Q: What surface does this minibinder cover on its target, an NAD(P)H-dependent oxidoreductase from Actinomycetota?

Target: MRRDVNLRVAGIAGSLRVDSYNRALLAACVELAPTALTIEPFDLREVPLYDRDLEDEGFPEAVTALRSAIATADGLLIVTPETNAGLPAVTKNAVDWASRRPVPTPLDGKPALVMGATPGRLGTALAQAQLRGSLAHAGAIVLPRPQVFISAAGEKLVDGVLVDDETRERVAAALAAFAAFVVRLGPEGSP

Starting binder: MSEEAVKEIARAYINGEIYENELIAAFRKLLIEDEDYENVDAMTDDEILDIFEDYFEKLGGTL

Structure prediction before any mutation:
Amino acid sequence: MRRDVNLRVAGIAGSLRVDSYNRALLAACVELAPTALTIEPFDLREVPLYDRDLEDEGFPEAVTALRSAIATADGLLIVTPETNAGLPAVTKNAVDWASRRPVPTPLDGKPALVMGATPGRLGTALAQAQLRGSLAHAGAIVLPRPQVFISAAGEKLVDGVLVDDETRERVAAALAAFAAFVVRLGPEGSP
Amino acid sequence: MSEEAVKEIARAYINGEIYENELIAAFRKLLIEDEDYENVDAMTDDEILDIFEDYFEKLGGTL
């Protein structure tokens, strides 16, 4: 039996656009993941805006699917754009739904990795800071280092492909660090 | 130029303690003192940020 062969990571891009840089970054993460780690993208398109009335009626089907994808995964990867110096609504919405009862929630104790790409400046640093805060409050355990900030995404993510060698190296290093982090936090890794 | 000084600016920005214009001003001051950079006073804010972003991305592993 090969229980230590492959870690499953739910991957979320914080953009609904087909041609978004962060969907391309997520695809690059799938390619660059170490062999021990498989990233399974989850599309947020059908996830409705959080609404307590919807929750009280029973989770919408897309929400149940999102929560199940995160709950059954060994880790969570979120790649986020930045809008108005902050975390975009679609990204925050996914965290909000995933944080809902019953406990343990899909986020309780979940190892998480965050990254971001922007065509502009400072690599989504402010969005990532907000996302780290929200994830930590919801009970996730976010990898503190390395942090991956990708600026000037139009030069680095071309036709949906991460082409910049230094950026590919940083992404690959973060994914390798995340794989080790997930192992350390798992039942066999905990003291 | 001190890696620690650049990290200090980066952390202040990430933590919301300074705005982008304050980041630019602080980093320009560091560049003025660095022998590898000339005519820093004549650089645009975008040029200053381009240099900072290269450091920022490389130092992300240690922030």

A: Mainly through its third helix, it covers the target's loop residues R121 and L122, helical A125 and L126, and strand residue F149. All structures and outcomes here come from computation, not experiment.

Q: I'm tempted to drop the variant with L to A at position 49, E to L at 53 and Y to H at 55. Would I miss a better predicted binder?

A: Yes, it is predicted to bind better and becomes the running best. Binder position 53 trades a salt bridge with target R121 for nonpolar contact with target L122 and F149, which plausibly suits leucine. Binder A49 still meets target R121, while position 55 has no lasting contact. The binder also shifts, so credit is hard to assign.

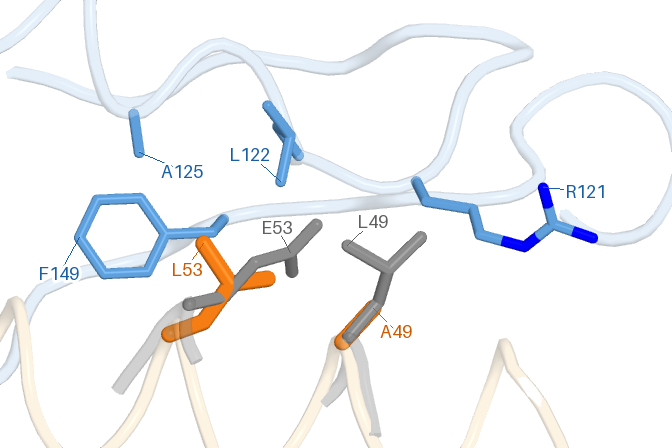
Positions 53 and 49 near target R121, L122 and F149, with the old binder overlaid on the new pose, old side chains gray, new ones orange and target residues blue. Dashes in these pictures mark polar contacts in a single prediction; the text follows the consensus of the predictions, so the two can differ.

Q: Would F to I at position 56 with G to L at 60 disrupt predicted binding?

A: Yes, severely, and no reliable pose emerges. In the running best, binder F56 rests on target A125, L126 and A129, and binder G60 hydrogen-bonds through its backbone to target Q147. Either the ring or glycine's flexibility may be missed.

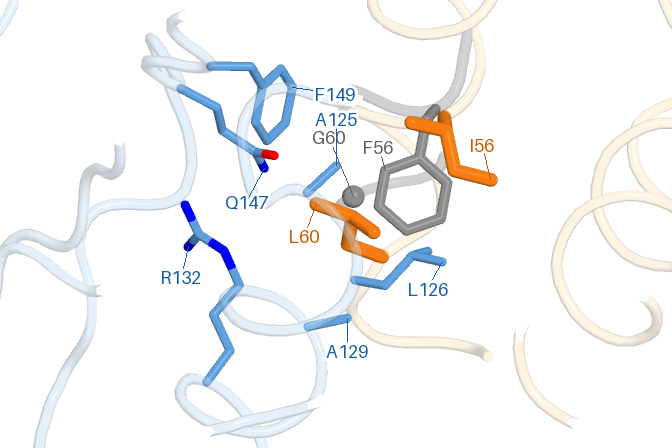
Changes at 56 and 60, overlaid on the earlier pose, near target A125, L126 and Q147.

Q: Before I order E to P at position 35 with L to A at 59, do they hurt predicted binding?

A: No, they help, and both carry forward. Neither position holds a steady target contact before or after, and binder E20 loses a hydrogen bond to target R121, so contacts don't explain the gain.

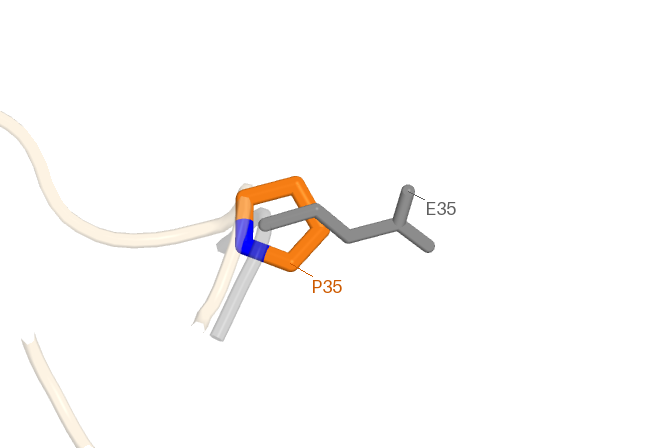
E to P at position 35, with no target residue close enough to draw.

Q: Are Y to R at position 13, I to L at 14 and I to K at 32 expected to increase affinity?

A: No, little difference is expected, so the running best stands. Binder position 13 gives up target A85 and L122 but keeps L126. Position 14 loosens its contact with target L126, and 32 stays off the interface.

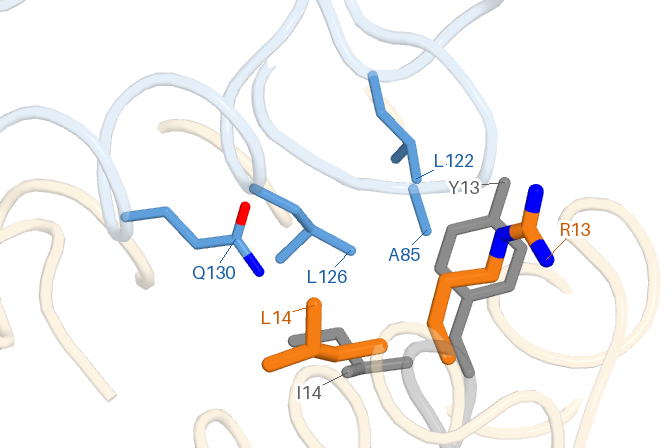
Changes at 13 and 14 near target A85, L122, L126 and Q130.

Q: Classify I to R at position 14 as affinity-enhancing, affinity-reducing or neutral.

A: Enhancing, by prediction, and it joins the running best. The isoleucine sits against target L126, whereas arginine only grazes A85 and L126, and binder F56 loses L126 too. This change alone earns the gain, though the contacts don't show why.

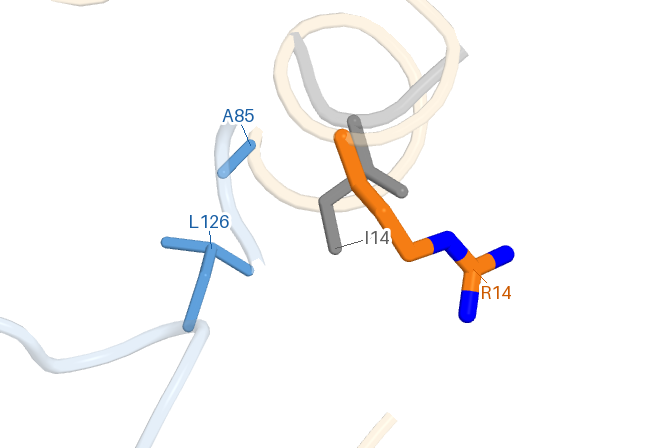
I to R at position 14 near target A85 and L126.

Q: Does Y to F at position 13, with E to Q at 57 and L to M at 63, show enhanced predicted affinity over the running best?

A: No, it is greatly diminished. Binder positions 13 and 63 keep their partners, and 57 keeps its hydrogen bond to target Q147 while adding contact with F149. Losing a hydroxyl or a charge might matter, but the contacts offer no explanation.

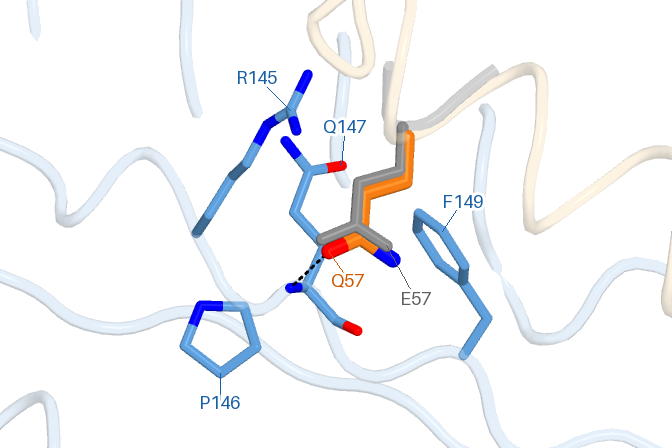
E to Q at position 57 near target R145, Q147 and F149.

Q: If I skip Y to R at position 13 with Y to T at 19, do I miss a better binder?

A: Yes, predicted binding improves, and both enter the running best. Binder position 13 again keeps only target L126, loop position 19 has no stable contact either way, and binder E20 loses its salt bridge to target R121. The same arginine appeared in a neutral variant, so the benefit may come from threonine or the surrounding changes.

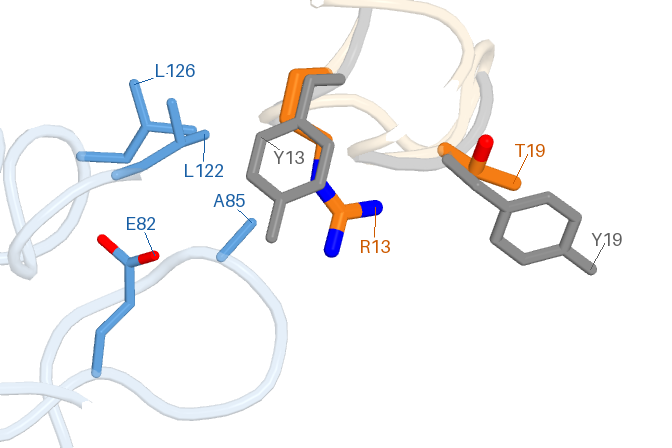
Changes at 13 and 19 near target E82, A85, L122 and L126.

Q: Would D to E at position 45, F to Y at 52 and K to R at 58 disrupt binding?

A: Yes, badly, in the prediction. Binder E45 adds a salt bridge with target R121, while 52 and 58 keep their contacts with target L122 and R145. However, binder R13 leaves target L126, and binder G60 loses its bond to target Q147. These losses may outweigh the new charge pair.

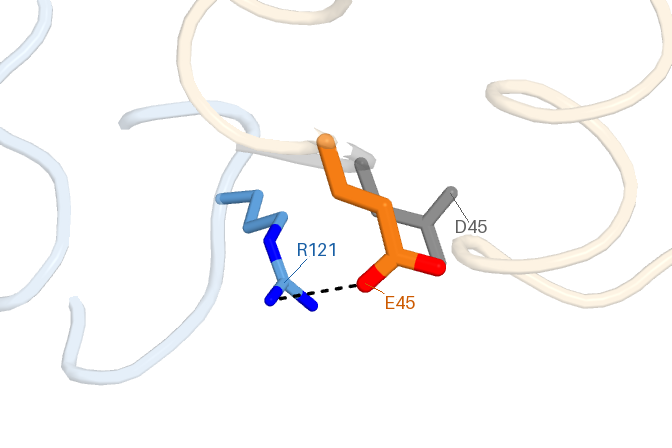
D to E at position 45 beside target R121.

Q: Before ordering F to Y at position 56 with E to Q at 57, should I expect binding to suffer?

A: Yes, it is predicted to suffer greatly, with no dependable pose. Binder F56 normally lies on target A125 and A129, where a hydroxyl may fit poorly. Yet the glutamine, at the position that bonds to target Q147, also appeared in an earlier steep decline.

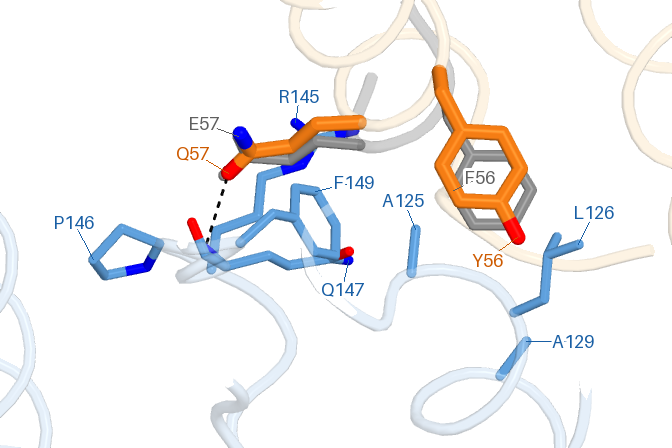
Changes at 56 and 57 near target A125, A129 and Q147.

Q: Are R to K at position 14 and F to I at 56 expected to raise affinity?

A: No, a large decrease is expected. Binder K14 touches the target lightly, as arginine does. Binder I56 leaves target A125 and A129 and merely brushes Q147 and F149, suggesting that a shorter, branched side chain cannot replace the ring.

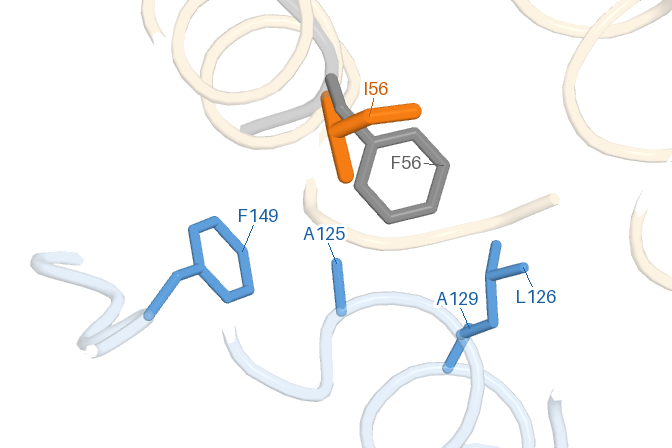
F to I at position 56 near target A125, A129 and F149.

Q: How would you classify E to I at position 20 with F to M at 52?

A: Strongly affinity-reducing in the model, which finds no trustworthy pose. Binder E20 hydrogen-bonds to the backbone of target R121, which isoleucine's side chain cannot do. Binder F52's ring against target L122 is also gone, so either could be responsible.

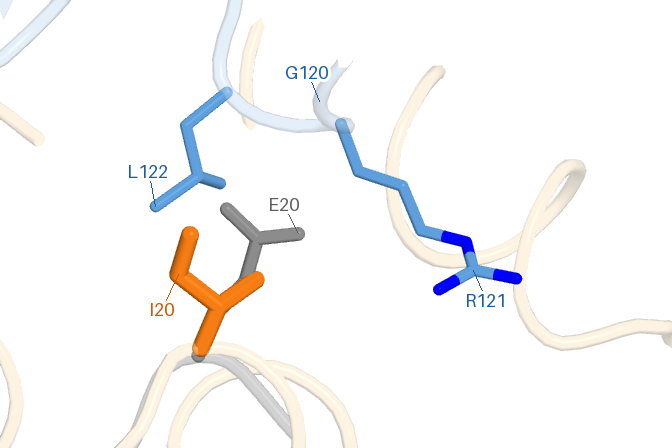
E to I at position 20, overlaid on the earlier pose, near target G120, R121 and L122.

Q: Does R to M at position 13 with D to N at 45 enhance affinity over the running best?

A: No, predicted affinity is comparable, and neither is kept. Binder M13 adds target L122 to its L126 contact, and binder N45 still lies against target R121. Neither charge appears essential.

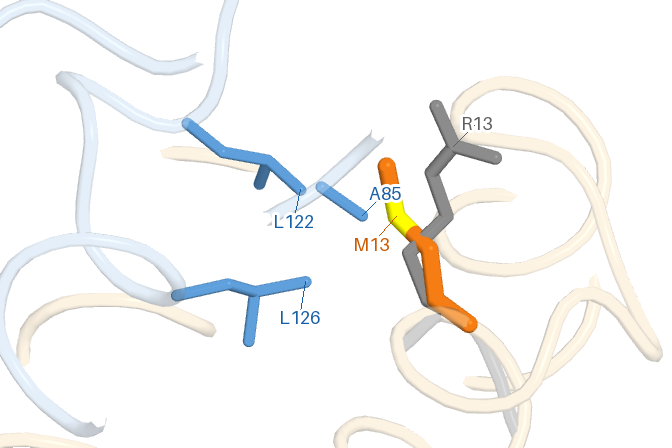
R to M at position 13 near target A85, L122 and L126.

Q: Would dropping E to W at position 20 with G to N at 61 cost me a better binder?

A: No, predicted binding falls sharply, and the pose becomes uncertain. Tryptophan cannot accept binder E20's hydrogen bond from target R121. Binder G61 skims target A129, R132 and Q147, where a side chain might crowd the loop.

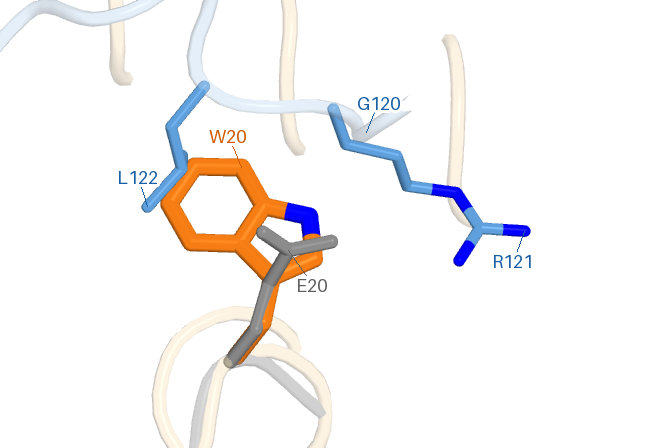
E to W at position 20, overlaid on the earlier pose, near target G120, R121 and L122.

Q: Would N to S at position 21 with G to E at 61 disrupt binding?

A: Yes, heavy disruption is predicted. Binder position 21 loses its faint contact with target R121. Binder E61 gains a salt bridge to target R145, but the backbone bonds from binder K58 and G60 to target R145 and Q147 vanish, probably a poor trade.

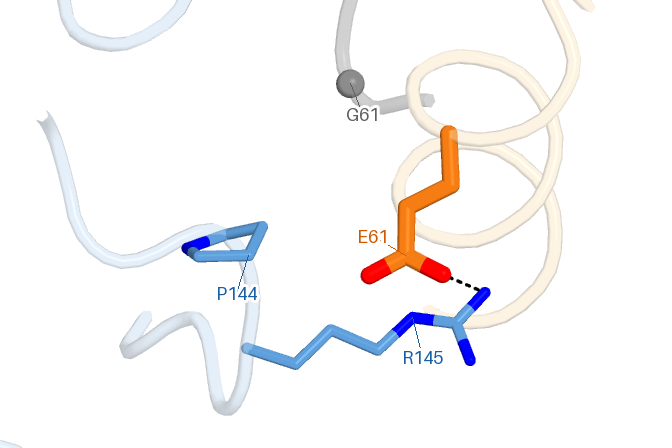
G to E at position 61 near target P144 and R145, with the old binder overlaid on the new pose.

Q: Before I order D to E at position 46 with F to H at 56, do they hurt binding?

A: Yes, the predicted loss is large. Binder position 46 forfeits its salt bridge to target R121. The more polar binder H56 keeps target A125 but swaps A129 for F149, and binder G60 loses its bond to target Q147. Any of these may contribute.

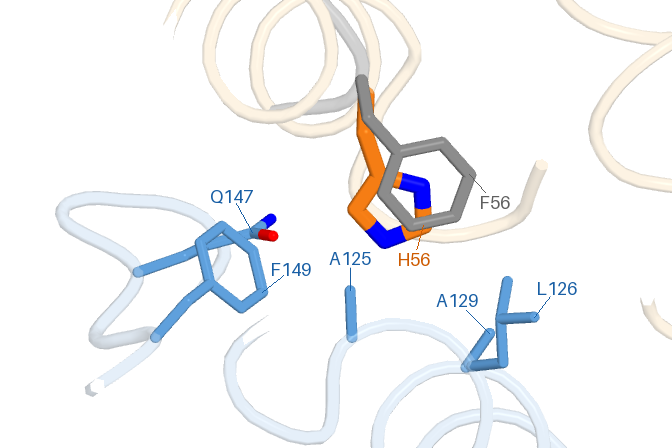
F to H at position 56 near target A125, A129 and F149.

Q: Which design is best overall?

A: The one carrying R13, R14, T19, P35, A49, L53, H55 and A59, which is predicted to bind far better than the start, with a confidently modelled interface.

Its sequence: MSEEAVKEIARARRNGEITENELIAAFRKLLIEDPDYENVDAMTDDEIADIFLDHFEKAGGTL

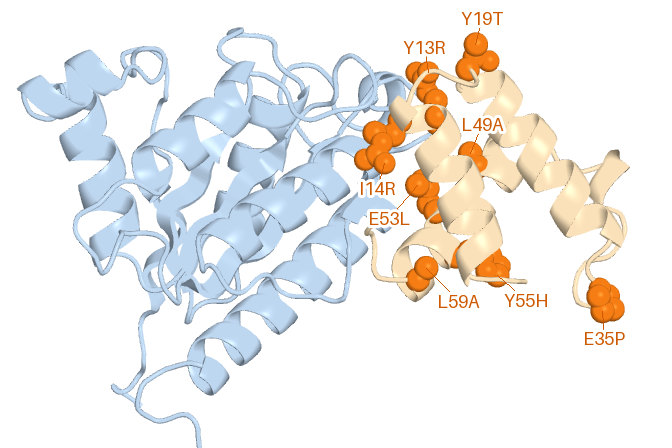
The final complex, with the target pale blue, the binder pale orange and changed side chains as orange spheres.

Q: What does this target want from a binder?

A: The predictions favor nonpolar cover: binder L23, F52 and L53 on target L122, F56 on target A125 and A129, and L63 on target L126. Around target R121, they favor acidic binder E20 for a hydrogen bond and D46 for a salt bridge. Binder E57, K58 and G60 supply hydrogen bonds to target R145 and Q147, while arginine is favored over isoleucine at binder position 14.

They disfavor replacing binder F56, F52, E20, E57 or the glycines at 60 and 61, although those changes always came with others. Avoid gaining a salt bridge at the expense of the backbone hydrogen bonds.